# Designing a minibinder against a PF06114 domain protein

The target is a PF06114 domain protein, and the sequence shown may be just one domain of it. Its binding site is a largely hydrophobic surface built from helices and neighbouring loops.

Target sequence: MESLELKDKVNILGTEYSIKRQKEKETPKLEHADGICEFYSKEIVIDDFEPIPRTVANPNLYKKKVLRHEIVHAFLYESGLDVNSEWARNEEIVDWIALQAPKLQKAFEEAGCL

Starting design, a 73-residue helical minibinder: GKSSLFGKQFEKFMKDLRKLQREAKESEDEEEREAIRFLLILLAAFFEQKAAKSGNKEQLKEAREFLQEIFSD

A model of the two together, with the target as the first chain:
Amino acid sequence: MESLELKDKVNILGTEYSIKRQKEKETPKLEHADGICEFYSKEIVIDDFEPIPRTVANPNLYKKKVLRHEIVHAFLYESGLDVNSEWARNEEIVDWIALQAPKLQKAFEEAGCL
Amino acid sequence: GKSSLFGKQFEKFMKDLRKLQREAKESEDEEEREAIRFLLILLAAFFEQKAAKSGNKEQLKEAREFLQEIFSD
């Protein structure tokens, strides 16, 4: 039971972004990236790739992580950090947050401090 | 190799986070303030783990002080 259920939109600091699942032939920019965030059109696109044996052990978890990565980019942009700060475009920072944020959120919820 | 931009931009990183914290406190939108607070926690946690791994005690102290300020609000 590994169906992927992503929402089609998300609010980021007061700005609504659409979330779309597309394949490379529908969105050529996905040739070089598993996800993209278009700040001016307020659009996030996730590569809806088909799993190939021996490539990705859990594609749905990976696609969720890709979405979190793009959402972090959107947050950094909408907060004003991206425009003014080179570090806010750093993929290492964004990827770290995408990997750690669910763990941190879960810990806060368990401790009752959200 | 890959150089860490974080290590070269420590002061700007912390200055930007503190500026965003101040701006968020002035926002009329509670949900926006809480979203920015969570973003700041994540950014500061990233900085803390990098400072800890590098052994930079002064950067580690600054990251921890910033986190303490956020949790005190």

The binder's first helix lies against target S79, L81, N84, S85 and W87. Its second runs from target L13 across L76 and I97 to E92 and W96. Below, residues belong to the binder unless identified as the target's.

All structures and outcomes here are inferred from computer predictions rather than measured. Each trial alters the current lead, the best design up to that point.

## The binder's helical face and N-terminus

Trial 1. F46, in the second helix, rests against target E92, I93 and W96. Does F46Y enhance binding to the target?

Result: No, predicted binding is essentially unaltered, and F46 stays. Tyrosine keeps the contacts with target I93 and W96 and hydrogen-bonds to target E92. That bond may only repay the cost of taking the polar groups out of water.

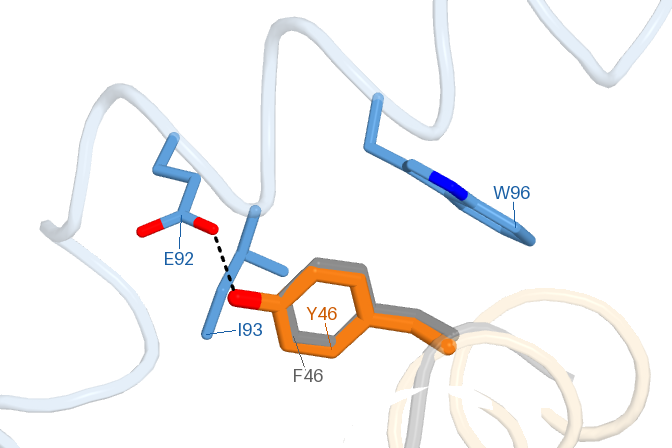
F46Y with target E92, I93 and W96, showing the old side chain in gray, the new in orange and target residues in blue. Only one of the repeated predictions is pictured each time, with dashes for its possible hydrogen bonds; a bond that most other predictions lack is treated as absent in the text.

Trial 2. In the first helix, F13 meets target W87 and L20 meets target S79 and L81, while I36 in the second meets target L13. Does F13R/L20F/I36T make the association less stable?

Result: Yes, the modelled association becomes less stable, and the set is dropped. R13 and F20 keep the same partners, but T36 only grazes target L13 and F75. Replacing two hydrophobic side chains with polar ones may outweigh the contacts gained elsewhere, though no single substitution can be blamed.

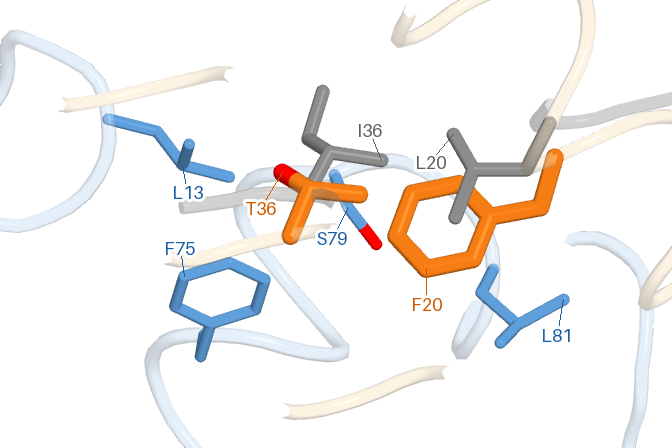
L20F and I36T with target L13, F75, S79 and L81.

Trial 3. G1, at the tip of the N-terminal loop, has no lasting contact with the target. How does G1N compare with the current lead?

Result: It probably matches the lead and is not kept. Asparagine finds no partner either, which likely explains the indifference.

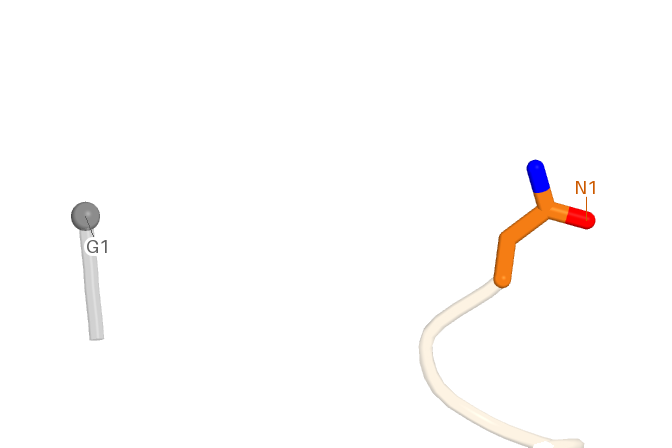
G1N, with the old binder laid onto the new pose and no target residue near enough to draw.

Trial 4. D16, in the first helix, hydrogen-bonds to target S85 and W87. In the second, L42 sits against target I97, A101 and L104, and Q49 against target W96. Does D16M/L42Q/Q49F enhance binding?

Result: No, it greatly reduces predicted binding, and the lead stands. The binder cannot be placed reliably, so its contacts are unknown. Methionine cannot reproduce aspartate's hydrogen bonds, and glutamine brings a polar amide to a hydrophobic patch; either could be costly.

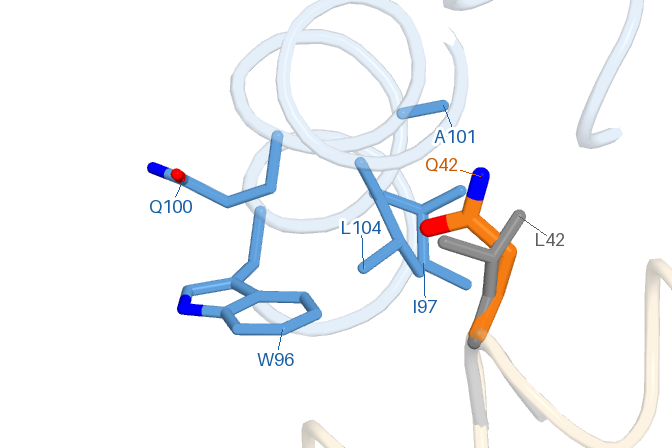
L42Q laid onto the earlier design's pose, with target W96, I97, Q100, A101 and L104.

## The interface margins and the first helix

Trial 5. L5 and F6, in the N-terminal loop, have no consistent target partners, and A35 in the second helix brushes target L13 and F75. Does L5Y/F6K/A35G make the association less stable?

Result: No, the association is predicted to become more stable, and this variant becomes the current lead. Y5 lightly touches target N90, E92 and I93, K6 stays free, and G35 still brushes the same residues. L39 gains target F75, while K12 loses its hydrogen bond to the target N84 backbone and F38 loses target F108. These mixed changes do not clearly explain the gain.

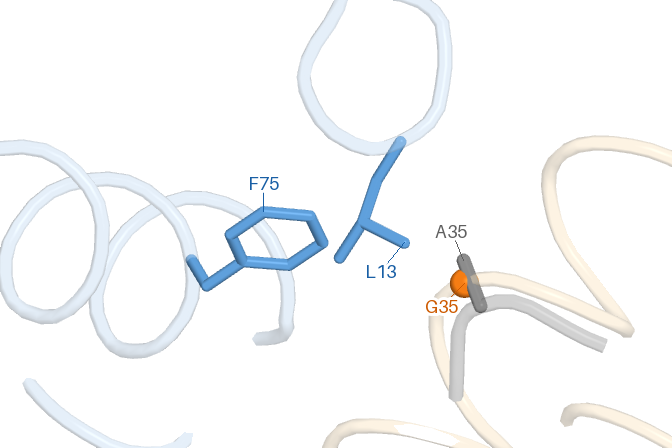
A35G with target L13 and F75.

Trial 6. D16 hydrogen-bonds to target S85 and W87, L20 covers target S79 and L81, and Q49 lies on target W96. How does D16T/L20V/Q49M affect the binder?

Result: It probably underperforms the current lead by a wide margin and is discarded. No dependable bound arrangement emerges. Threonine and valine branch close to the backbone, so they may both miss the old contacts and weaken the first helix.

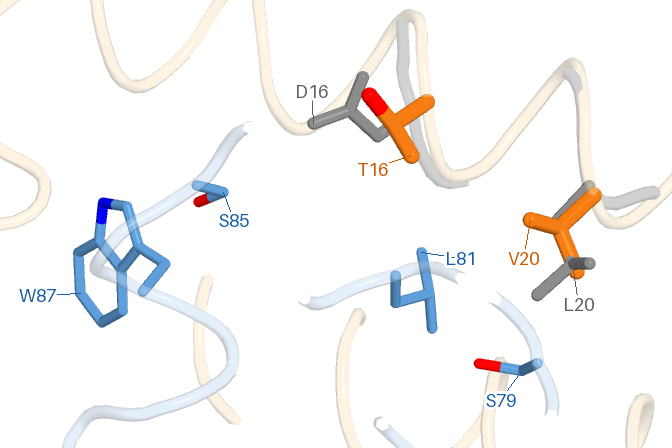
D16T and L20V with target S79, L81, S85 and W87.

Trial 7. F38, in the second helix, now only skims target A101 and Q105. Does F38M enhance binding?

Result: Yes, it enhances predicted binding and joins the current lead. M38 makes just a glancing contact with target L114, so added packing does not explain the result. A flexible chain may simply fit this margin more easily than a rigid ring.

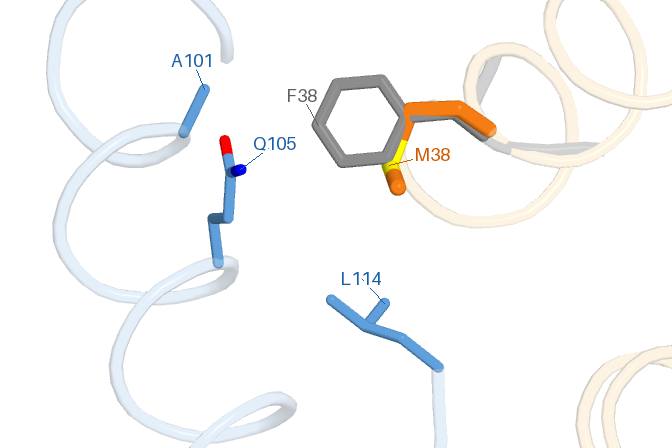
F38M with target A101, Q105 and L114.

Trial 8. Q21, in the first helix, makes no sustained contact with the target. Does Q21L make the association less stable?

Result: Yes, the computed association becomes less stable, so Q21 remains. Leucine does not engage the target either. Elsewhere, L39 gains target L76 and F47 gains target W87, while F71 loses target F108. The binder may settle differently, but the cause is unclear.

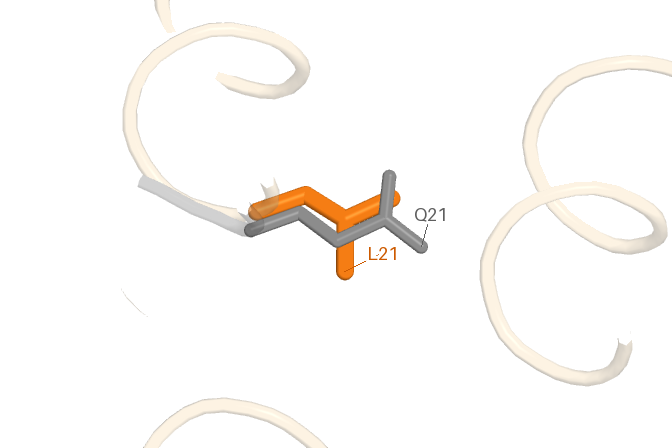
Q21L, with no target residue near enough to draw.

## The hydrophobic centre and its polar neighbours

Trial 9. Along the second helix, G35 grazes target L13 and F75, L39 rests on target F75, and A45 on target W96. How does G35S/L39M/A45G compare with the current lead?

Result: It probably underperforms the lead and is set aside. S35 keeps the light contacts and M39 reaches target V72, F75 and I97, but G45 hardly meets target W96. Despite other gains, L20 loses target S79 and L81, and L43 loses target L76. The packing seems to be redistributed unfavorably, and another glycine may loosen the helix.

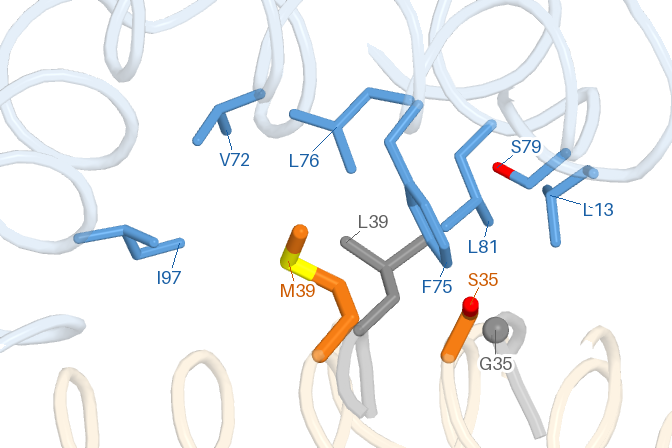
L39M and G35S with target L13, V72, F75, L76, S79, L81 and I97.

Trial 10. F13 leans on target W87, L42 on target I97 and A101, and F71, in the third helix, on target F108. Does F13Y/L42G/F71W enhance binding?

Result: No, predicted binding falls sharply, and the lead is unchanged. The binder's position becomes uncertain. Removing the L42 side chain would leave a hydrophobic patch uncovered, although the two enlarged aromatic residues could also contribute.

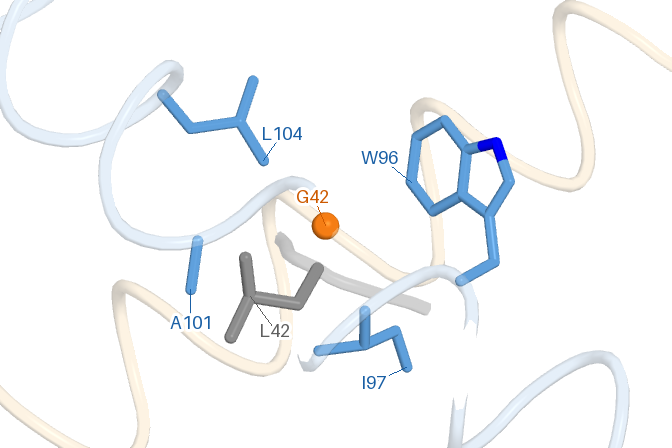
L42G with target W96, I97, A101 and L104.

Trial 11. G1 is free, D16 hydrogen-bonds to target S85 and W87, and E32, early in the second helix, brushes target L13. Does G1M/D16R/E32Y make the association less stable?

Result: Yes, the association is expected to become less stable, and none of these is kept. M1 stays free and Y32 settles against target L13. R16 bonds instead to the backbone of target G80 and L81. L17 and L43 lose target W87, though F10 gains it, suggesting that the long, positive arginine disturbs the arrangement around this tryptophan.

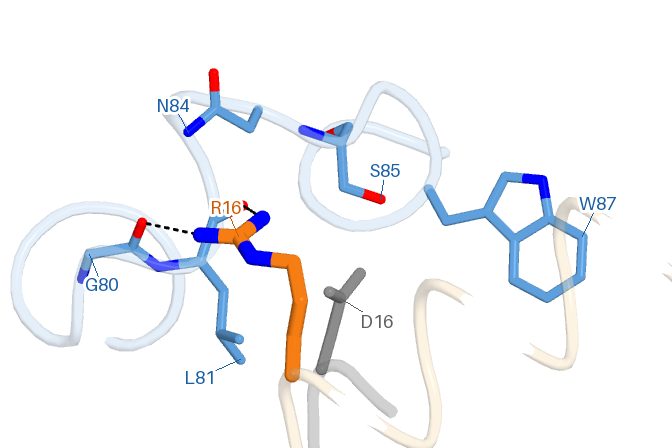
D16R with target G80, L81, N84, S85 and W87.

Trial 12. L43, midway along the second helix, nestles among target L76, W87 and I97. How does L43Y affect the binder?

Result: It probably falls far below the current lead, and L43 stays. No trustworthy complex is predicted, and here a single substitution is responsible. Tyrosine's long ring and hydroxyl likely do not fit a hydrophobic space that accommodates leucine.

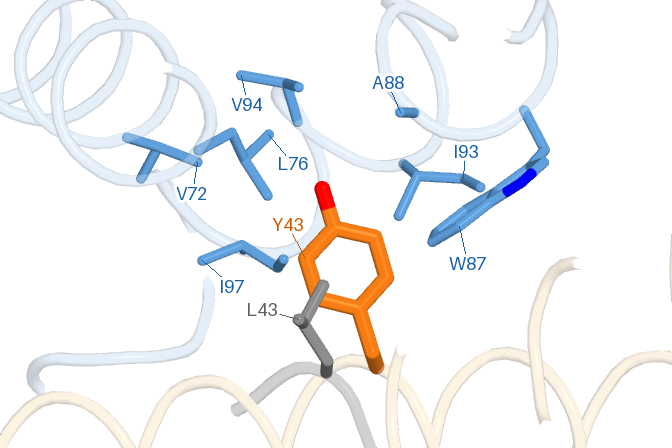
L43Y with target V72, L76, W87, A88, I93, V94 and I97.

Trial 13. L20 contacts target S79 and L81, G35 skims target L13 and F75, and L42 covers target I97 and A101. Does L20F/G35A/L42Y enhance binding?

Result: No, it reduces predicted binding and is dropped. F20 keeps its partners, A35 presses on target F75, and Y42 adds target L104 and a hydrogen bond to target Q105. The contacts alone do not account for the loss; the combined bulk may keep the helices from seating well.

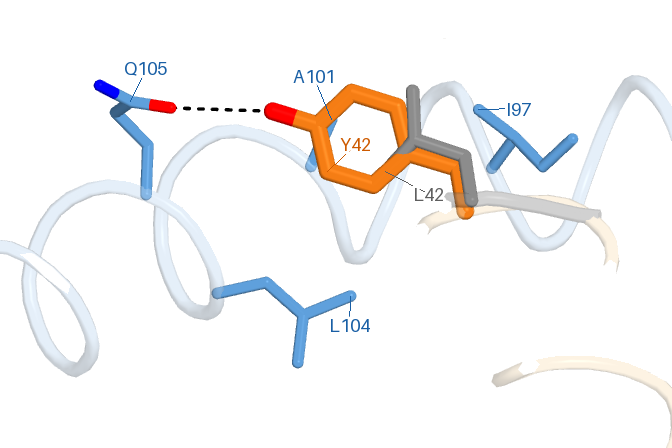
L42Y with target I97, A101, L104 and Q105.

Trial 14. D16 bonds to target S85 and W87, G35 lies near target L13 and F75, and K50, in the second helix, forms a salt bridge with target E92. Does D16I/G35L/K50Y make the association less stable?

Result: Yes, the modelled association becomes far less stable, so the lead holds. The complex is too uncertain to read contacts from. Isoleucine cannot supply the side-chain hydrogen bonds, tyrosine cannot form the salt bridge, and leucine may crowd position 35, but their effects cannot be separated.

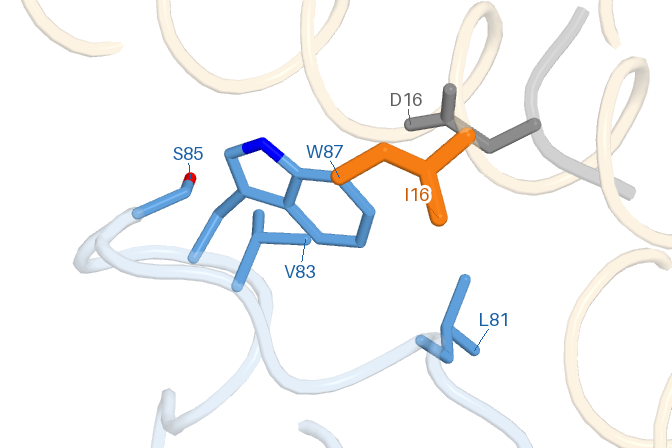
D16I with target L81, V83, S85 and W87.

## Around the target's tryptophans

Trial 15. Q49 lies against target W96. How does Q49M alone compare with the current lead?

Result: It probably matches the lead, and Q49 is retained. Methionine touches the same ring, which apparently accepts either flexible side chain. This points to D16T, L20V or both as the likelier problem in trial 6.

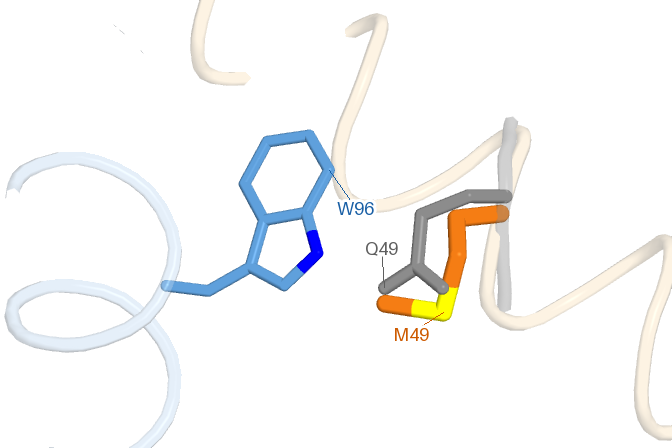
Q49M with target W96.

Trial 16. F13 rests against target W87. Does F13M enhance binding?

Result: Yes, it enhances predicted binding and is carried into the current lead. M13 keeps target W87, L39 gains target L76, and F47 shifts from target I93 to W87. A side chain that is both pliable and nonpolar may let its neighbours settle around the tryptophan. The arginine and tyrosine tried here earlier lack that combination, though both came with other substitutions.

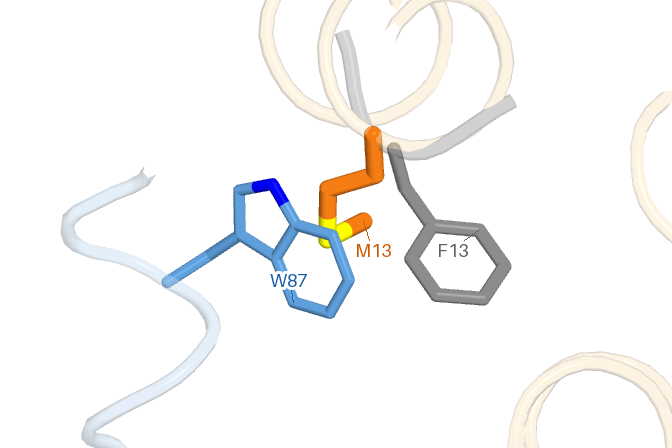
F13M with target W87.

## The edge at target L13

Trial 17. I36 now touches target L13 and S79. Does I36Y make the association less stable?

Result: No, predicted stability is about the same, and I36 stays. Tyrosine keeps both partners, while E32 gains packing against target L13 and L39 loses target L76. This edge seems to have room for a ring without rewarding it.

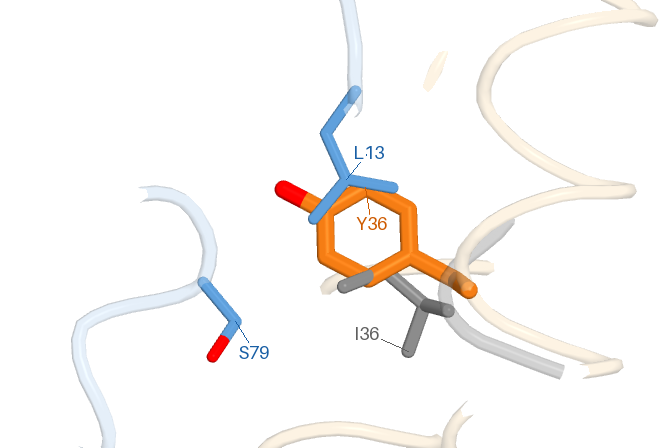
I36Y with target L13 and S79.

Trial 18. E32 makes only faint contact with target L13. How does E32I affect the binder?

Result: It probably matches the current lead and is not adopted. Isoleucine sits more fully against target L13, but this peripheral contact may be too exposed to add much.

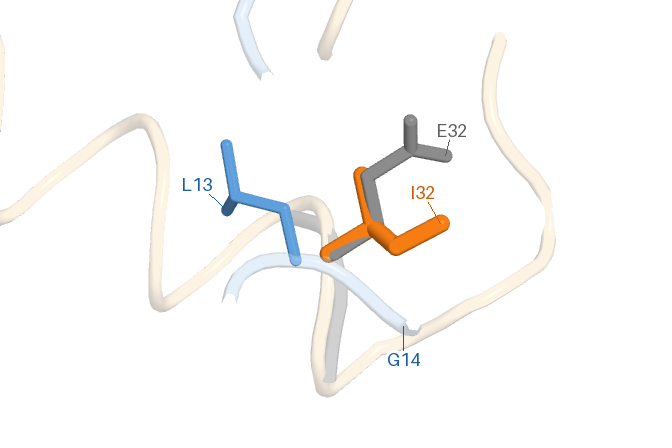
E32I with target L13 and G14.

## The whole interface

The best design overall comes from trial 16 and carries L5Y/F6K/F13M/A35G/F38M. It is predicted to bind far better than the starting design, with a confidently modelled interface.

Final sequence: GKSSYKGKQFEKMMKDLRKLQREAKESEDEEEREGIRMLLILLAAFFEQKAAKSGNKEQLKEAREFLQEIFSD

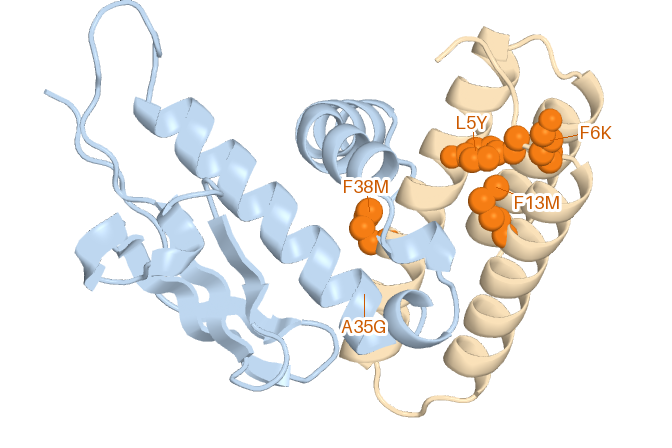
The final complex, with the target in pale blue, the binder in pale orange and side chains that differ from the start as orange spheres.

What does this target want from a binder? The predictions favor a centre of medium-sized hydrophobic side chains: L43 among target L76, W87 and I97, L42 on target I97 and A101, L39 on target F75 and L76, and L20 on target S79 and L81. They favor surrounding target W87 with M13, L17 and F47, while D16 hydrogen-bonds to target S85 and W87. The best design also keeps an aromatic residue at 46 beside target W96, K50 paired with target E92, and I41 and F71 on target F108.

Methionine is favored over phenylalanine at 13 and 38, each shown by a single substitution. Glycine may suit 35, although that change is never isolated. The substitutions tried singly at 1, 32, 36, 46 and 49 make little difference.

The predictions argue most directly against tyrosine at 43 and, less strongly, leucine at 21. Every variant replacing D16, L20 or L42 also fares worse, always alongside other substitutions, so these residues are best preserved. Adding bulk merely to gain contacts brings no predicted benefit.